The target is the FAD assembly factor SdhE from Burkholderiales, possibly one domain of it: MTPPAAPSALPPQGGAPSGPAEPDPRRLLGSTDLSRLKWRCRRGLLENDLFIERFFQRHEASLTNRHADGMAVLMDLADNDLLDLLLCRREPEGELHRPEVIEVLGMLRARPPASAPAAP
The starting design is a 67-residue minibinder: SGDDDEERRRERRYYEILLELLEESIPILREELRRPGIDDDERRYLRRRLERAEELLRELERRMNRQ

Co-folded model of the target and the binder:
Amino acid sequence: MTPPAAPSALPPQGGAPSGPAEPDPRRLLGSTDLSRLKWRCRRGLLENDLFIERFFQRHEASLTNRHADGMAVLMDLADNDLLDLLLCRREPEGELHRPEVIEVLGMLRARPPASAPAAP
Amino acid sequence: SGDDDEERRRERRYYEILLELLEESIPILREELRRPGIDDDERRYLRRRLERAEELLRELERRMNRQ
């Protein structure tokens, strides 16, 4: 059982950006791309799915192509490896030490913004 | 041993992270279940998810209180 294949998310390295062929990393995901990302992010381990659902609930209106790229990297991990990162048992290293991965991992880990804490 | 104490502290930290996640997720799931226009498949999915989340919350609270 495999999720549908996502389009390649490997942007070209270096050089001046030009041409409309490459997705702008700051552009908001359209509804089709957002739905595809949500489908790709479905897991089988409850804890992972709850982190991911919270992430989308909090952030989906502001997700960009860069966020989708970072999520895709994390979603290639096995469930237990992803959970270790989400629980802060490990920090992103090696292939995971990428700015887009670090950004979305922080968003996955974060509690609601501190400006409205209701809990003690 | 210090390793046993450190493992206990790490385990408690992991429970605390999951507890915070569940305290945030469960109200969201309940709100989504109340959304007007929710279709039957989505309602079934969310209800099942909420049920499992509430079970995990009870288990974590039990483990945290035993410590």

SdhE helps attach the FAD cofactor to succinate dehydrogenase. The site on the target is mostly helical. Leu46, Leu50, Phe51 and Leu87 give it a greasy centre, while acidic Glu47, Asp49 and Glu53 and basic Arg42, Arg54, Arg89 and Arg111 surround that centre with charge. The binder meets it with two helices. On helix 1, Ile17, Leu18 and Leu21 lie against the greasy centre; on helix 2, Arg49 pairs with target Asp49 and Glu53, and Leu56 rests on Leu46 and Glu47. Structures and outcomes here are all computed; none is a measured affinity. Each trial is compared with the parent, the best design so far, which at first is the starting design.

In Trial 1, it is Y14W/E20Y that is being evaluated, and the resulting binder is predicted to be a far looser binder of the target than the parent, which is kept. In the parent, helix 1 residue Tyr14 packs against target Leu87 and Arg89, and Glu20 has no steady contact. The prediction settles on no reliable placement for either new aromatic, so the contacts do not explain the loss or divide it between the two mutations.

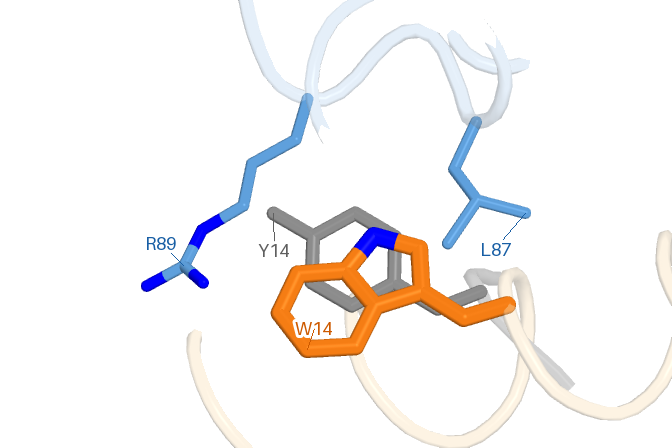
Y14W on the binder, with the old side chain in gray, the new one in orange and target Leu87 and Arg89 in blue. Throughout, dashed lines are the polar contacts of just the one model drawn; a bond that most other predictions lack is treated as absent in the text.

If the binder undergoes E24F in Trial 2, its complex with the target is predicted to form about as readily, and the parent stays. Glu24, on helix 1, forms a salt bridge with target Arg54. Phe24 gives up that charge pairing but packs on Arg54 and Gln57. The added packing possibly offsets the lost salt bridge.

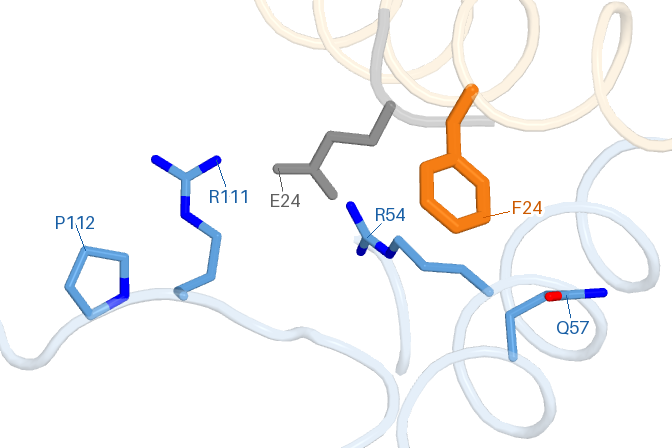
E24F on the binder, near target Arg54, Gln57, Arg111 and Pro112.

Trial 3 is tagged L21M/E32R; the binder is now predicted to bind the target far less readily, and the parent is retained. Both mutations are on helix 1. Met21 still touches target Leu50, Phe51 and Arg54, as Leu21 does, and Arg32 gains a salt bridge with target Glu53. Binder Leu56, however, loses its packing on target Leu46. These contacts do not account for so large a drop, and the mutations are not separated.

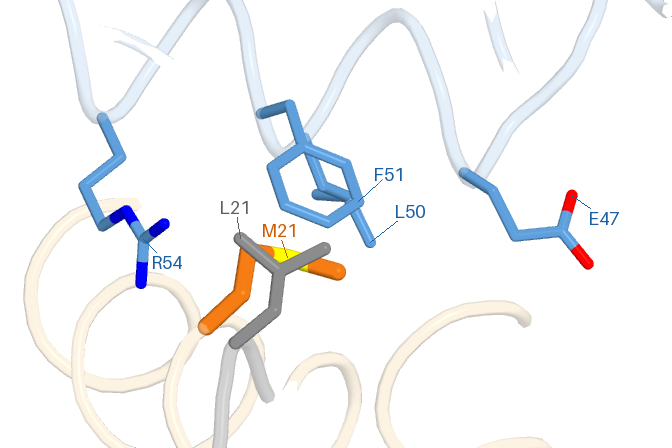
L21M on the binder, with target Glu47, Leu50, Phe51 and Arg54.

If Y14E is made in Trial 4, binding to the target is predicted to be better, and the mutant becomes the new parent. Tyr14 packs on target Leu87 and Arg89; Glu14 keeps only the Arg89 contact but adds a salt bridge to it. An acidic side chain probably suits this basic neighbour better than the neutral ring does.

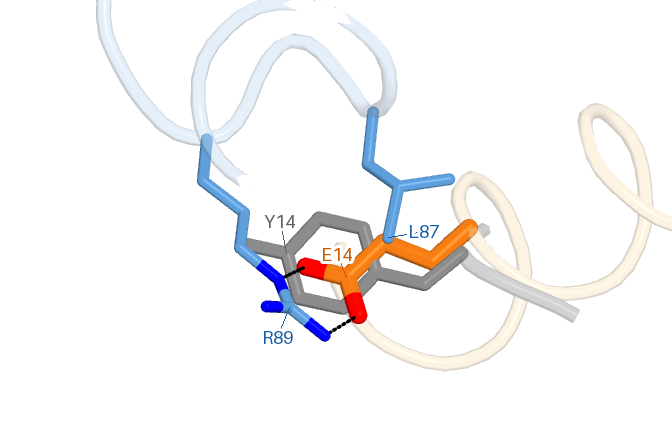
Y14E on the binder, facing target Leu87 and Arg89.

In Trial 5, it is E14W/L21W that is being evaluated, and the result is predicted to be a far looser binder than the parent, which stands. The parent has Glu14 paired with target Arg89 and Leu21 packed on target Leu50, Phe51 and Arg54. Neither tryptophan has a dependable position in the prediction. The mutations remove a charge pairing and alter a greasy contact together, so their shares of the loss are unknown.

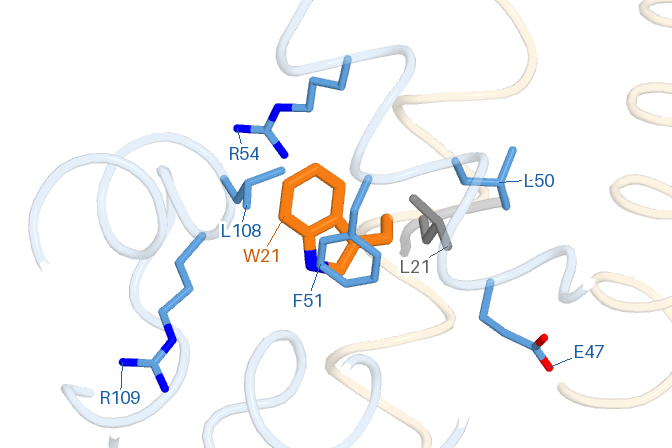
L21W on the binder, with target Glu47, Leu50, Phe51, Arg54, Leu108 and Arg109.

If the binder undergoes L22E/R49Q in Trial 6, its complex is predicted to form far less readily, and the parent is kept. Leu22 only grazes target Leu50, whereas helix 2 residue Arg49 packs on Leu46, Asp49 and Leu50 and forms salt bridges with target Asp49 and Glu53. The new side chains cannot be placed with any certainty. Neutral Gln49 cannot replace those salt bridges, which may contribute to the loss, but L22E is not ruled out.

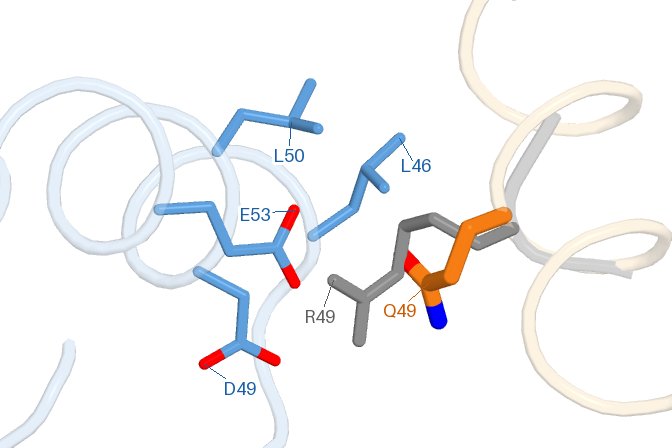
R49Q laid onto the parent's pose, with target Leu46, Asp49, Leu50 and Glu53.

Trial 7 is tagged L56Q; the binder is now predicted to bind the target less readily, and the parent remains. Leu56, on helix 2, packs on target Leu46 and Glu47. Gln56 has a hydrogen bond to Glu47 instead, and binder Leu18 also loses its contact with Glu47. The polar bond probably does not repay the lost greasy packing.

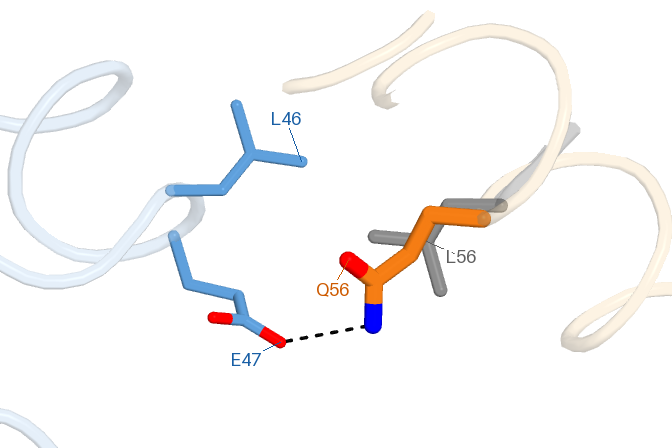
L56Q on the binder, beside target Leu46 and Glu47.

If R34A/R52K is made in Trial 8, binding is predicted to be comparable, and the parent does not change. Residue 34, on helix 1, has no steady target contact before or after. On helix 2, Lys52 packs on target Leu46 just as Arg52 does. The lysine also keeps the positive charge, which fits the small effect.

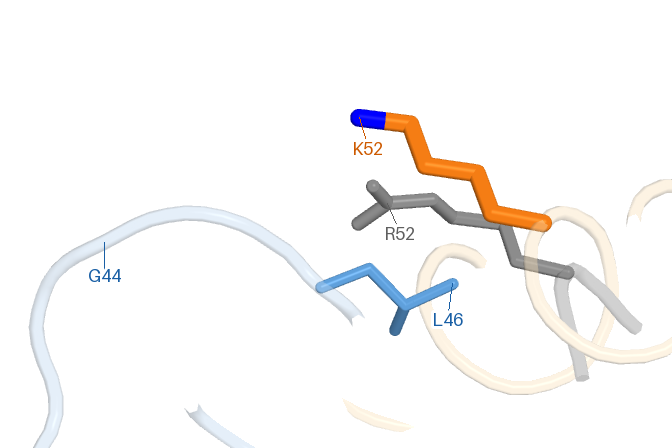
R52K on the binder, near target Gly44 and Leu46.

In Trial 9, it is Y45R that is being evaluated, and the result is predicted to be a tighter binder than the parent, which it replaces. Tyr45, on helix 2, makes only slight contact with target Glu53. Arg45 lies close to target Arg42, where two positive charges should repel, and no salt bridge appears to compensate. The contacts leave the gain unexplained.

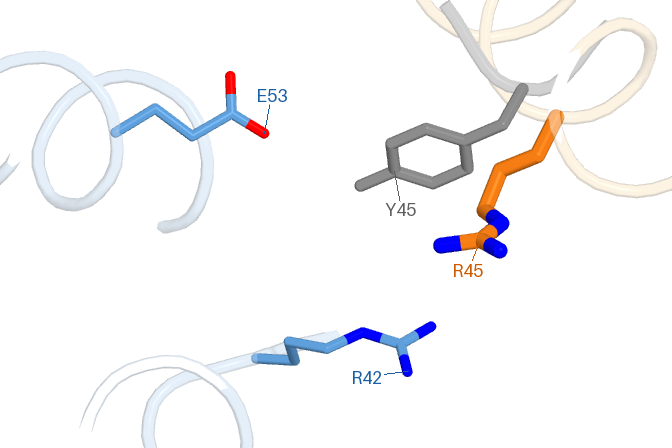
Y45R on the binder, with target Arg42 and Glu53.

If the binder undergoes E14Q/L22M in Trial 10, its complex is predicted to form less readily, and the parent is retained. Gln14 still packs on target Arg89 and hydrogen-bonds to it, but the salt bridge made by Glu14 is gone. Met22 packs on target Leu50, which Leu22 scarcely reaches. Losing the negative charge at position 14 may outweigh that extra packing, though the pair is not resolved.

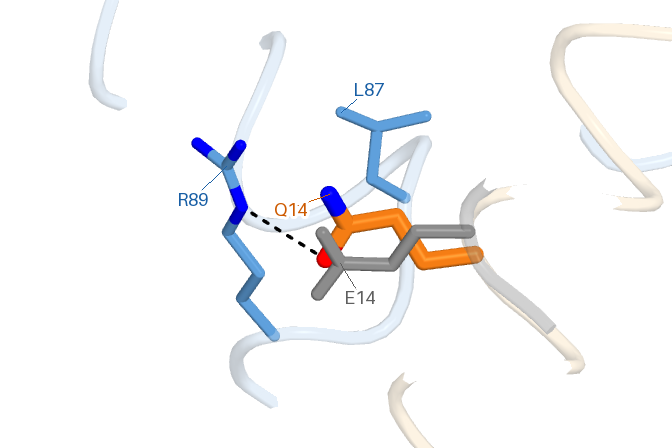
E14Q on the binder, facing target Leu87 and Arg89.

Trial 11 is tagged L19A/L22A; the binder is now predicted to bind the target more readily, and it becomes the new parent. Position 19 has no steady target contact either way, and Ala22 grazes Leu50 much as Leu22 does. Elsewhere, Glu14 adds packing on target Leu87, Ile17 reaches Arg111 and Ser25 hydrogen-bonds to Glu53, while Glu24 loses its salt bridge with Arg54 and Leu56 its contact with Glu47. The smaller side chains may let helix 1 settle differently, but neither is tested alone.

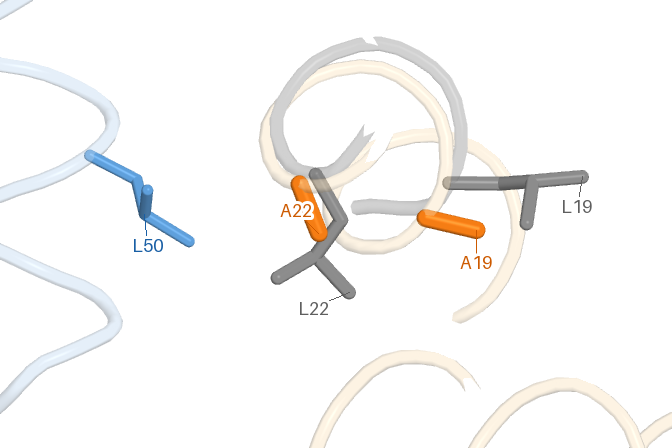
L19A and L22A on the binder, with target Leu50.

If I17L/R49K is made in Trial 12, binding is predicted to be poorer, and the parent stays. Leu17 keeps target Phe51 but loses Arg111. Lys49 keeps a salt bridge with Glu53 but loses the one with Asp49, along with packing and a hydrogen bond to that residue's backbone. The thinner contacts at both positions fit the decline without assigning it to either.

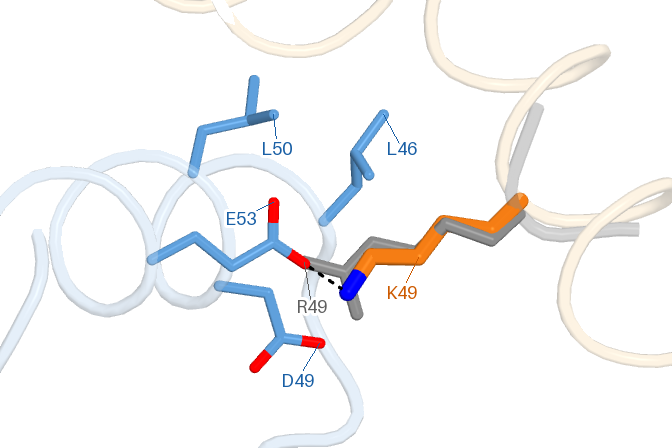
R49K on the binder, with target Leu46, Asp49, Leu50 and Glu53.

In Trial 13, it is L18F that is being evaluated, and the result is predicted to be a far looser binder than the parent, which is kept. Leu18 sits on helix 1 against target Glu47 and Leu87. Phe18 retains both and adds Leu83, so contact count does not explain the loss. The larger ring may fit poorly where leucine sits.

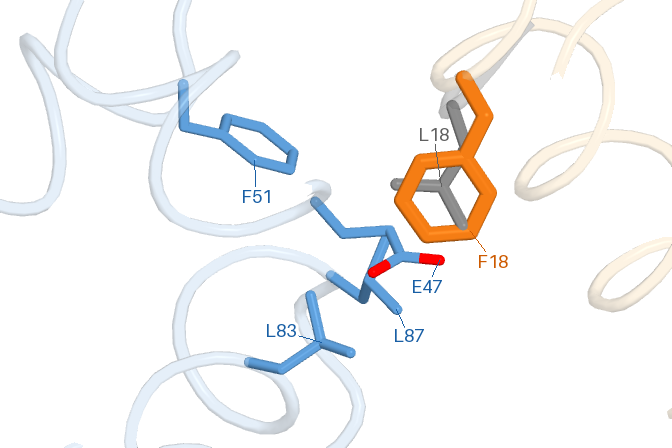
L18F on the binder, with target Glu47, Phe51, Leu83 and Leu87.

If the binder undergoes S25A in Trial 14, its complex is predicted to form about as readily, and the parent stands. Ser25 hydrogen-bonds to target Glu53; Ala25 cannot, and only brushes Leu50. Arg49 also loses its hydrogen bond to the backbone of target Asp49. Neither bond appears essential to the prediction.

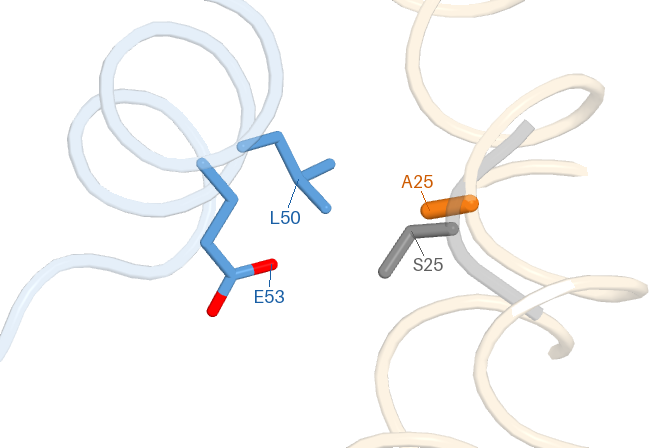
S25A on the binder, with target Leu50 and Glu53.

Trial 15 is tagged E24D/A53R; the binder is now predicted to bind the target about as before, and the parent remains. Asp24 gives up the slight contacts of Glu24 with target Arg54 and Arg58. On helix 2, Arg53 packs on Leu46 and Leu50 and forms a salt bridge with Glu53. Ser25 loses its hydrogen bond to that same Glu53, so the new pairing may partly replace an old one.

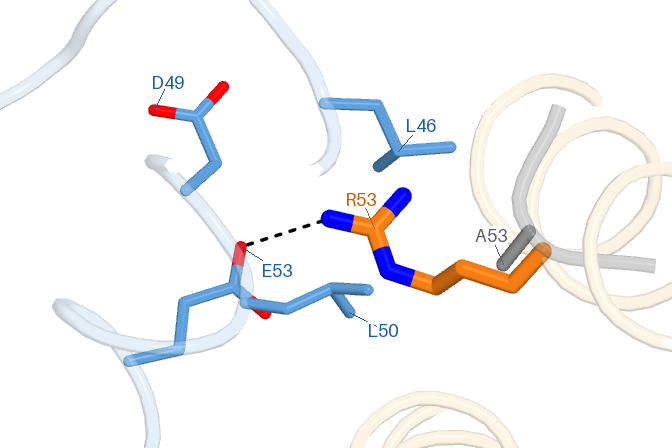
A53R on the binder, with target Leu46, Asp49, Leu50 and Glu53.

If L18E is made in Trial 16, binding is predicted to be far poorer, and the parent does not change. Leu18 packs on target Glu47 and Leu87, while Glu18 has no trustworthy placement. A negative charge is probably unwelcome beside acidic Glu47 and greasy Leu87.

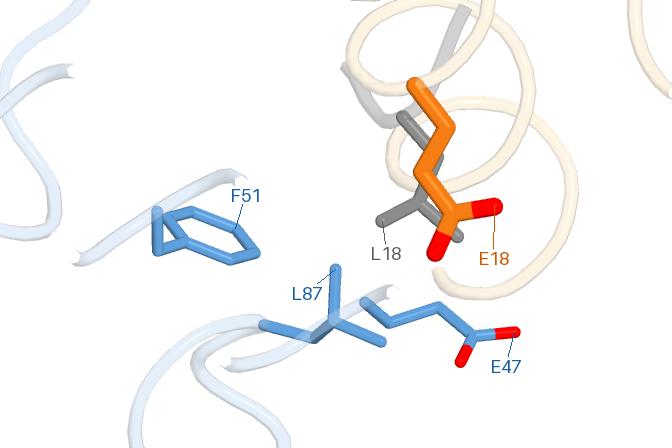
L18E laid onto the parent's pose, with target Glu47, Phe51 and Leu87.

In Trial 17, it is L21F/L56M that is being evaluated, and the result is predicted to be a far looser binder than the parent, which is retained. Phe21 keeps target Leu50, Phe51 and Arg54 and adds Arg111 and Pro112; Met56 adds Glu47 and Leu50 to Leu46. The contacts grow while the prediction worsens, so they do not explain it, and the two mutations remain entangled.

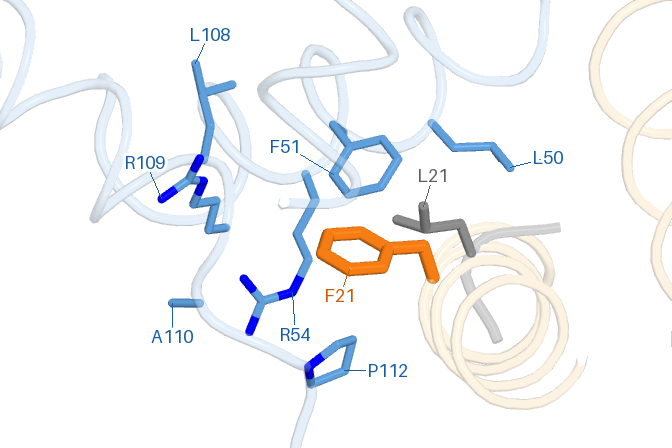
L21F on the binder, with target Leu50, Phe51, Arg54, Leu108, Arg109, Ala110 and Pro112.

The overall best is the design from Trial 11, which carries Y14E, Y45R and L19A/L22A and is predicted to bind far better than the starting design: SGDDDEERRRERREYEILAELAEESIPILREELRRPGIDDDERRRLRRRLERAEELLRELERRMNRQ

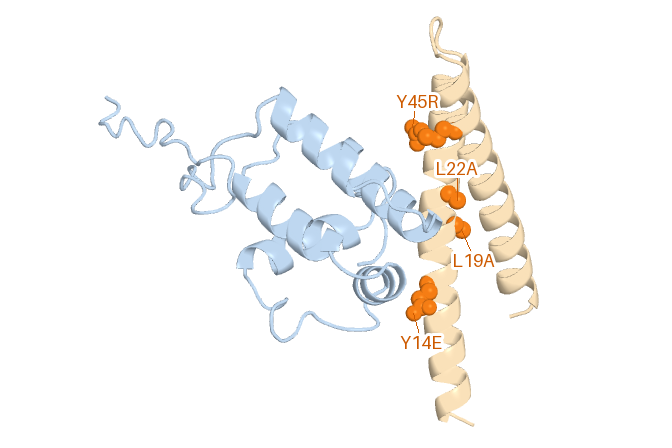
The whole final complex, with the target in pale blue, the binder in pale orange and the side chains that differ from the start as orange spheres.

For this target, the predictions favor a binder whose helix 1 carries a greasy strip flanked by matched charge. Position 18 most clearly wants leucine, since phenylalanine and glutamate each fail there alone. Leucine is also favored at 21, although methionine, tryptophan and phenylalanine were all tried alongside other mutations. At 14, glutamate facing target Arg89 is favored over tyrosine; glutamine and tryptophan look worse, but only in pairs. Isoleucine at 17 is the safer choice, on similarly shared evidence.

On helix 2, leucine at 56 is favored over glutamine, and arginine at 49 suits target Asp49 and Glu53, with its replacements tested only in pairs. Arginine at 45 helps for reasons the contacts do not show, and small alanines at 19 and 22 help as a pair. Positions 24, 25 and 52 appear tolerant of the changes tried. What to avoid is charge in the greasy strip, bulky aromatics in place of its leucines, and the assumption that more contacts mean a better binder.